Our target was ferritin, the iron-storage protein. The site was a stretch of helical surface and an adjoining loop, where aromatic and aliphatic side chains lay among glutamates.

The target sequence: MLNDKITEMLNNQINKEFFSWYLYLDISNYYANKNLDGFANWFSIQAQEEYAHAQLFLKYLLNNGEKVKLLPIAAPESSFLDFKTPLSAAFEHELFITASINEIYAEAYAQKDFKTMQFLDWFVKEQGEEEKNVDDLCKRFDLFGTDPRGLYLLDNELASRVYTAPSLVI

The starting binder, a nanobody: QLQLVESGGGLVQAGGSLRLSCTASGSTYAMGWFRQGPGKEREFVAYIRYSSTNPYYADSVKGRFTISRDNAKNTLYLQMNSLKSEDTAVYYCAARLLYTKDWGVWGKGTRVTVSS

Structure prediction before any mutation:
Amino acid sequence: MLNDKITEMLNNQINKEFFSWYLYLDISNYYANKNLDGFANWFSIQAQEEYAHAQLFLKYLLNNGEKVKLLPIAAPESSFLDFKTPLSAAFEHELFITASINEIYAEAYAQKDFKTMQFLDWFVKEQGEEEKNVDDLCKRFDLFGTDPRGLYLLDNELASRVYTAPSLVI
Amino acid sequence: QLQLVESGGGLVQAGGSLRLSCTASGSTYAMGWFRQGPGKEREFVAYIRYSSTNPYYADSVKGRFTISRDNAKNTLYLQMNSLKSEDTAVYYCAARLLYTKDWGVWGKGTRVTVSS
Repeated sequence: MLNDKITEMLNNQINKEFFSWYLYLDISNYYANKNLDGFANWFSIQAQEEYAHAQLFLKYLLNNGEKVKLLPIAAPESSFLDFKTPLSAAFEHELFITASINEIYAEAYAQKDFKTMQFLDWFVKEQGEEEKNVDDLCKRFDLFGTDPRGLYLLDNELASRVYTAPSLVI
Repeated sequence: QLQLVESGGGLVQAGGSLRLSCTASGSTYAMGWFRQGPGKEREFVAYIRYSSTNPYYADSVKGRFTISRDNAKNTLYLQMNSLKSEDTAVYYCAARLLYTKDWGVWGKGTRVTVSS
């Protein structure tokens, strides 16, 4: 059994992870409509990872005998102005998700909820990788993506990404 | 539920300065300031995203107002310099919780009166 505030925060996090899935699906569709199928693939894979993250939070609540409360998933902002804007949006979003996870971690610490802290440790590490991956993509776009041949090669590189399920077992 | 509480409003002479604060009860994707002058529609003033890079300003306040945020304190600031009588308004803090179109959370506002 978990503290009520922790349960509420975890349920809100499920919603944020599903929104992450929905946001990255929207970004993937944007790139597909622009014939950047590699970028579309990269974000389609990222969407799958976010869906899996939502499922991990969901399973954690159920394993602790708590009820899952599914909330409405908001529509993402769809006004992307250029090929760079979706990358910037993803980076800002990941920074916010990291902050959200850290808030749950801090509350778990205050409540001496060590099992929730242990569960969240995987996400703390995962968010560091998520931030770096999107930040790197933003920087590579600035270096290579503003030239048509550079954009073509970068798109081909992103097309090779494949889905790997999260390593966390709960 | 996310809550926003503004402070720092008051009476100030034209040409003076005032600093507004807004404390959020949790993290936000973006925060901003809006204002509503007497008999006018609510208008955008400035916003800033979580990264605190590339803040955005309405033309009417650019160069005079500076928006900033302290993410450790979940607090948004608006430094208002070179105040004019037309800056008289109720200033509202608003937040976007996610990358969406809507400013979904609003504070109750703080009144700023600029005397000439």

Every structure and outcome here was computed, not measured. Numbering runs sequentially along each chain rather than by an antibody scheme, and all substitutions were in the binder.

## Candidate 1: position 98

The leucine 98 to glycine substitution enhanced predicted affinity over the starting design. Leu98 had rested against the target's Phe19, which glycine hardly reached. The binder's Tyr99 and Thr100 also left Phe19, while Thr100 gained a hydrogen bond to the backbone of target Ala75. Perhaps glycine let the loop settle more comfortably. It was carried forward.

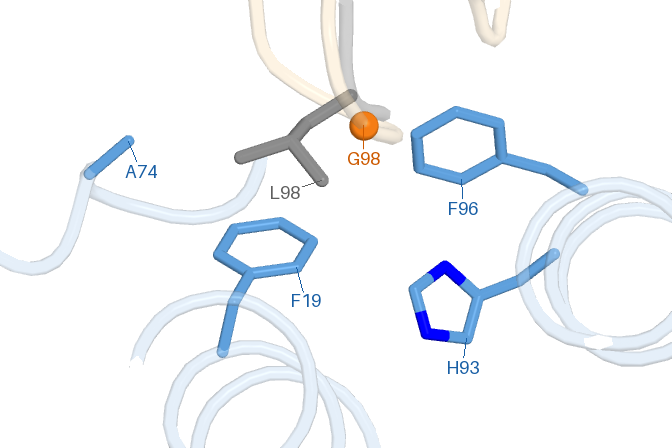
Leucine 98 to glycine, with the old side chain gray, the new residue orange, and target Phe19, Ala74, His93 and Phe96 blue. In every panel, a dashed line is a polar contact in that particular model; the text follows the consensus of the predictions, so the two can differ.

## Candidate 2: position 49

The arginine 49 to aspartate variant performed worse than the running best in the predictions. Arginine had lain against target Glu92, and aspartate put a second negative charge there, probably causing repulsion. Arg49 stayed.

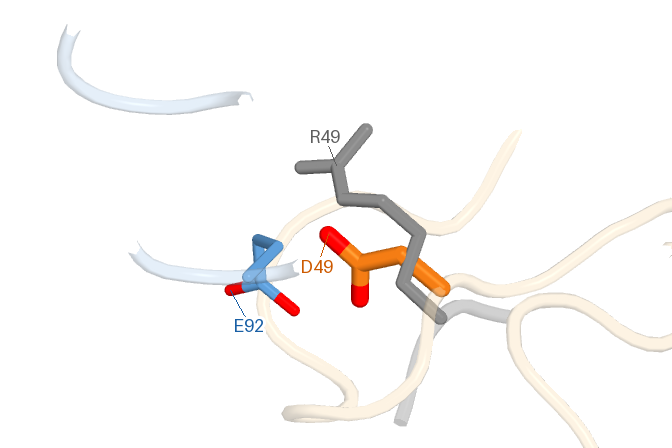
Arginine 49 to aspartate, beside target Glu92.

## Candidate 3: position 100

The computed verdict on threonine 100 to valine was a gain. The hydrogen bond to target Ala75 gave way to packing against target Phe19. Valine swaps threonine's hydroxyl for a methyl group, which plausibly suited that aromatic ring. This became the running best.

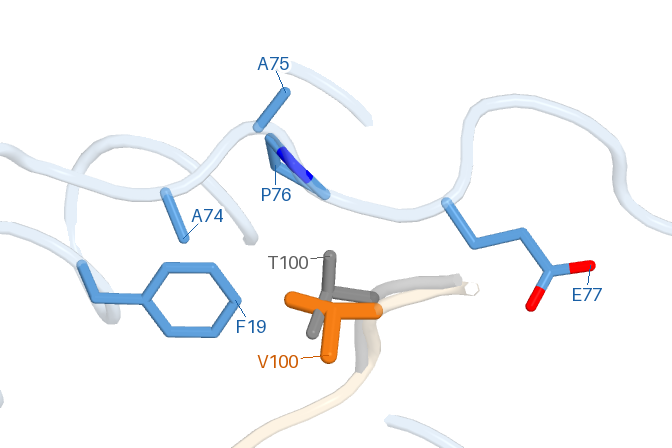
Threonine 100 to valine, with target Phe19 and Ala74 through Glu77.

## Candidate 4: positions 98 and 99

If I had to sum up the prediction for glycine 98 to leucine with tyrosine 99 to phenylalanine, it'd be far worse. Tyr99 had nestled among target Leu23, Glu77, Phe80 and Ala89, but this variant could not be placed reliably. The restored bulk, the missing hydroxyl or both could have been responsible. Neither substitution was kept.

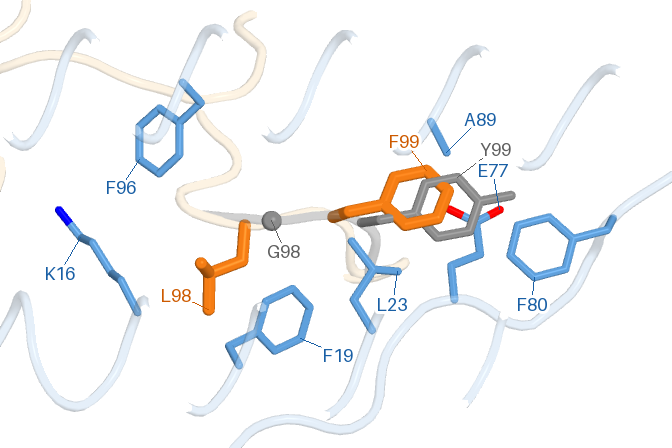
Glycine 98 to leucine and tyrosine 99 to phenylalanine, near target Phe19, Leu23, Glu77 and Phe80.

## Candidate 5: positions 29 and 50

In terms of predicted binding, tyrosine 29 to phenylalanine with tyrosine 50 to phenylalanine was a step backward. Position 29 lost target His93, while position 50 added target Phe96 to its contacts with Leu95 and Ala99. Even a new salt bridge from binder Arg49 to target Glu92 did not save the pair.

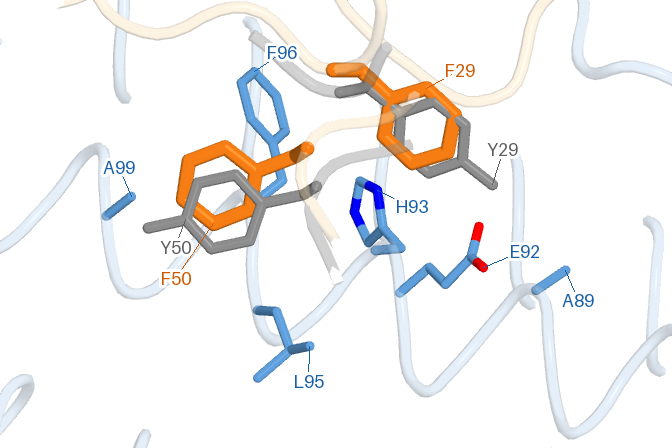
Tyrosines 29 and 50 to phenylalanine, with target Glu92, His93, Leu95, Phe96 and Ala99.

## Candidate 6: position 55

The proline 55 to isoleucine change was neutral for modelled binding. Neither residue touched the target consistently. The binder's Asn54 and Tyr50 backbone gained hydrogen bonds to target Glu92 without evident benefit, and Pro55 remained.

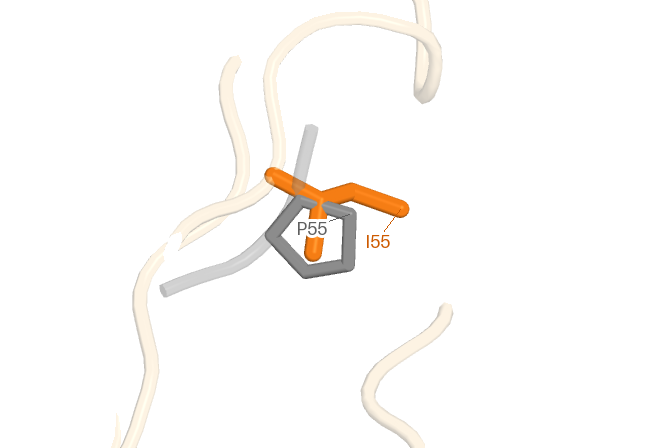
Proline 55 to isoleucine, with no target residue near enough to draw.

## Candidate 7: position 29

On its own, the tyrosine 29 to phenylalanine substitution sharply reduced predicted affinity. Both rings lay against target Glu92, His93 and Phe96, so the contacts did not explain the loss. The hydroxyl apparently mattered in this design, and Tyr29 stayed.

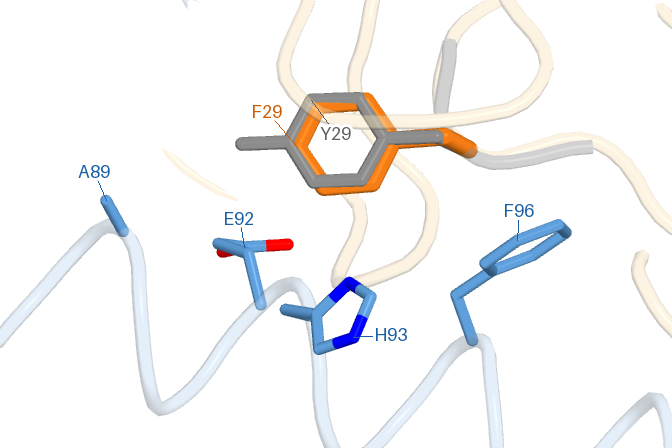
Tyrosine 29 to phenylalanine, facing target Ala89, Glu92, His93 and Phe96.

## Candidate 8: positions 27 and 97

The variant combining serine 27 to glycine with leucine 97 to isoleucine was predicted to perform far worse than the running best. Ser27 had touched target Phe96 and hydrogen-bonded to target Glu103, whereas Leu97 only grazed Phe96. No dependable complex emerged, and the pair was dropped with their effects unseparated.

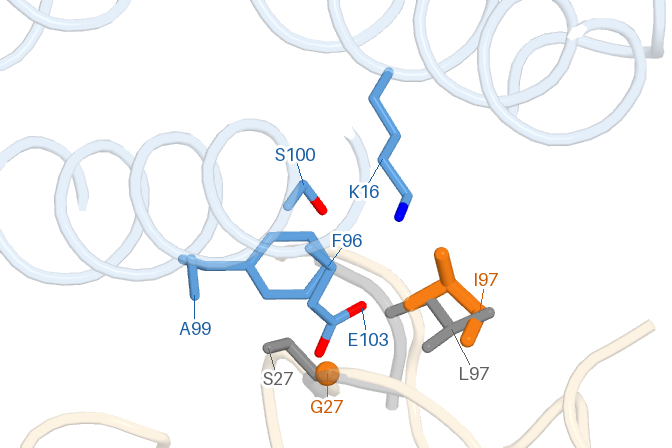
Serine 27 to glycine and leucine 97 to isoleucine, near target Lys16, Phe96 and Glu103.

## Candidate 9: positions 26 and 29

The computed call for glycine 26 to lysine with tyrosine 29 to glutamate was a large loss. Gly26 had only brushed target Glu103, while Tyr29 had covered target Glu92, His93 and Phe96. The discarded variant found no convincing position. An acid beside Glu92 was a likely culprit, though the lysine could have contributed.

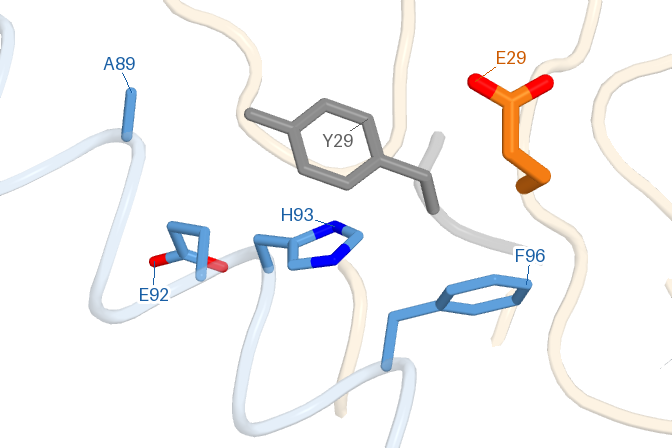
Tyrosine 29 to glutamate, with target Ala89, Glu92, His93 and Phe96.

## Candidate 10: position 98

In a word, the prediction for glycine 98 to alanine was worse. Alanine restored packing on target Phe19, yet like leucine it trailed glycine. That suggested backbone freedom or spare room mattered more here than the contact. Gly98 remained.

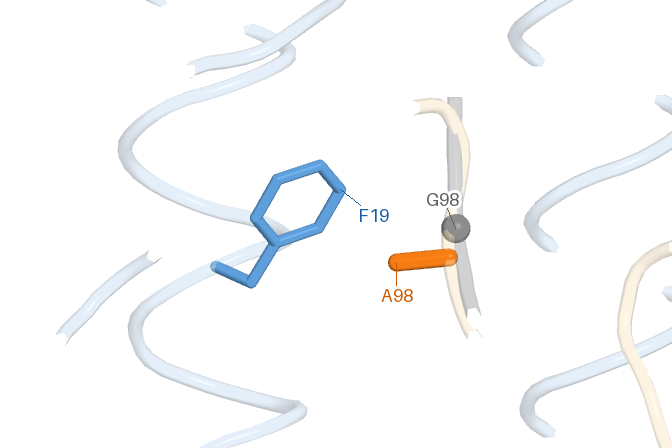
Glycine 98 to alanine, beside target Phe19.

## Candidate 11: position 100

For expected binding, valine 100 to tyrosine was a long step backward. Valine had fitted against target Phe19, but tyrosine left the binder's placement uncertain. The ring was probably too large for the space beside the target's loop, and Val100 stayed.

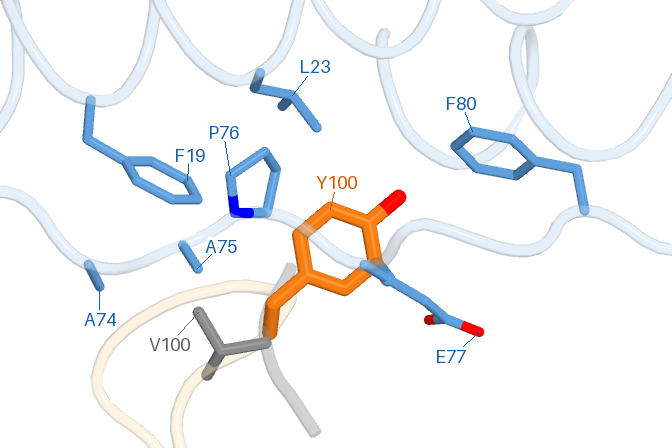
Valine 100 to tyrosine, among target Phe19, Leu23, Ala74 through Glu77, and Phe80.

## Candidate 12: position 99

The tyrosine 99 to valine change badly hurt predicted binding. Tyr99 had contacted target Leu23, Phe80 and Ala89, and met target Glu77 through both packing and a hydrogen bond between backbones. Valine, presumably too short to fill that pocket, gave no trustworthy arrangement and was dropped.

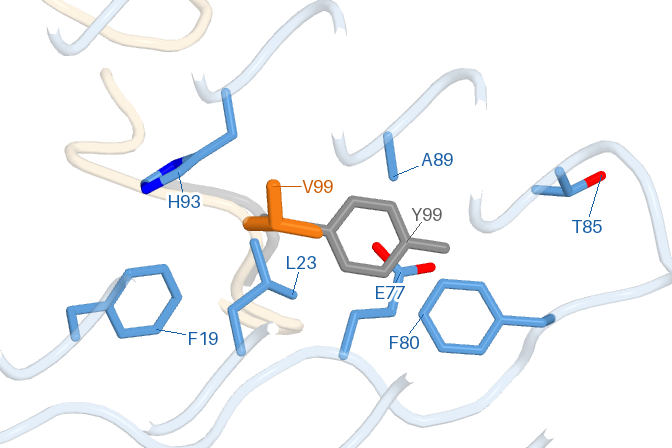
Tyrosine 99 to valine, with target Phe19, Leu23, Glu77, Phe80 and Ala89.

## Candidate 13: position 51

The serine 51 to aspartate substitution greatly reduced modelled affinity. Serine had hydrogen-bonded to target Glu92 through both backbone and side chain. Aspartate lacks that hydroxyl donor and would likely repel the glutamate. The variant had no reliable docking position, and Ser51 remained.

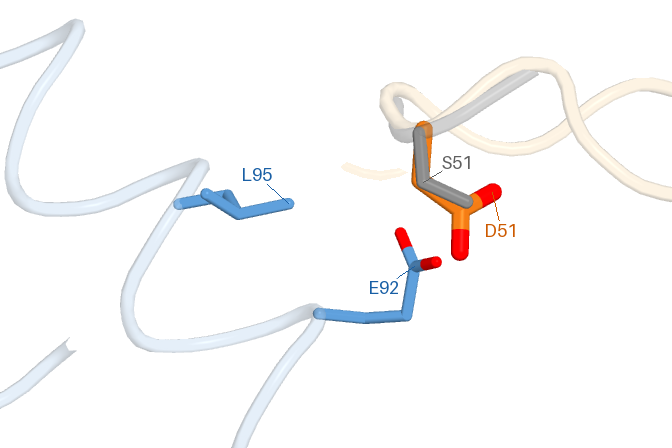
Serine 51 to aspartate, laid onto the earlier design's pose beside target Glu92 and Leu95.

## Candidate 14: positions 27 and 53

The variant pairing serine 27 to leucine with threonine 53 to isoleucine outperformed the running best in the predictions. Position 27 traded its hydrogen bonds to target Glu103 for broader packing across target Phe96, Ala99 and Ser100. Thr53 had skimmed target Glu92, Ile53 made no lasting contact, and binder Tyr29 lost target His93. Leucine's nonpolar surface seemed the likelier cause, though this candidate could not separate the two. Both were carried forward.

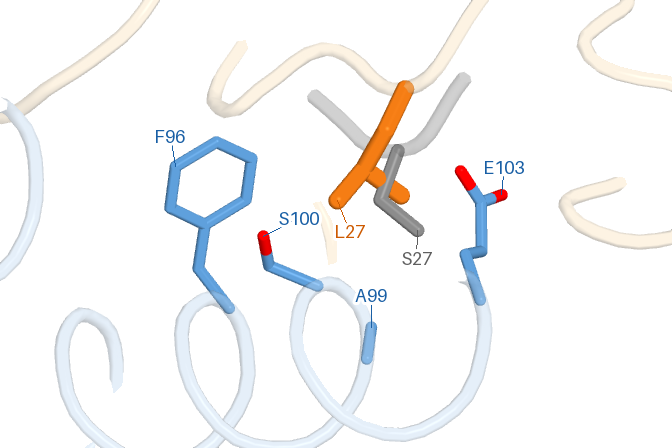
Serine 27 to leucine, with target Phe96, Ala99, Ser100 and Glu103.

## Candidate 15: position 29

On this new background, the computed call for tyrosine 29 to phenylalanine was no real change. Either ring contacted target Glu92 and Phe96, although binder Tyr99 lost target Phe80. The hydroxyl now seemed dispensable, but with nothing gained, Tyr29 stayed.

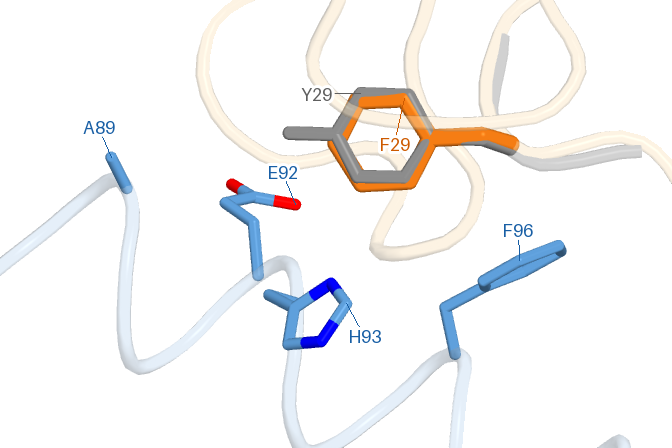
Tyrosine 29 to phenylalanine, beside target Ala89, Glu92, His93 and Phe96.

## Candidate 16: positions 27 and 29

If I had to sum up leucine 27 to serine with tyrosine 29 to phenylalanine, the prediction was much worse. Ser27 regained its hydrogen bonds to target Glu103 but lost leucine's packing. Position 29 kept its contacts, and binder Lys101 picked up target Glu77. This rejected variant differed from the previous candidate only at position 27, implying that Leu27 was what had made Phe29 tolerable.

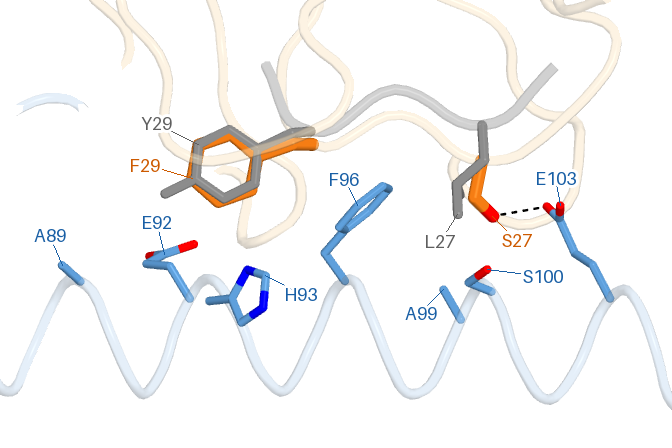
Leucine 27 to serine and tyrosine 29 to phenylalanine, with target Glu92, Phe96, Ala99, Ser100 and Glu103.

## The final design and its lessons

Candidate 14 was the best overall: QLQLVESGGGLVQAGGSLRLSCTASGLTYAMGWFRQGPGKEREFVAYIRYSSINPYYADSVKGRFTISRDNAKNTLYLQMNSLKSEDTAVYYCAARLGYVKDWGVWGKGTRVTVSS

It carried leucine 98 to glycine, threonine 100 to valine, serine 27 to leucine and threonine 53 to isoleucine. Its predicted binding was far better than the starting design's, with moderate confidence in the modelled interface.

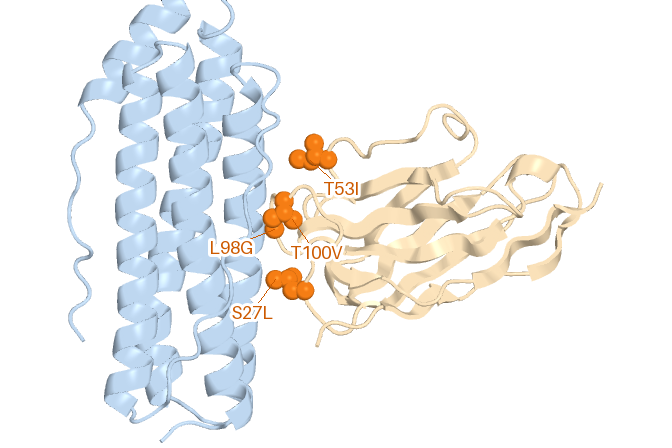
The final complex, with the target pale blue, the binder pale orange, and side chains that differ from the start as orange spheres.

So what did this surface want from a binder? Near the target's loop, the predictions favored a large aromatic residue, Tyr99, which in the final model reached target Phe19, Leu23, Glu77, Phe80 and Ala89. On either side of it, they preferred glycine at 98 and a compact, nonpolar valine at 100.

Along the helix bearing target Phe96, they favored the binder's hydrophobic Leu27 and an aromatic ring at 29, where tyrosine was the safer choice. Binder Tyr50 rested on target Ala99, and Ile53 had no demonstrated role. Around target Glu92, they favored a positive charge and a small hydrogen-bond donor, the binder's Arg49 and Ser51.

The predictions argued against acidic side chains near target Glu92, added bulk at binder positions 98 or 100, a short side chain at 99, and removing the Tyr29 hydroxyl while position 27 was still serine.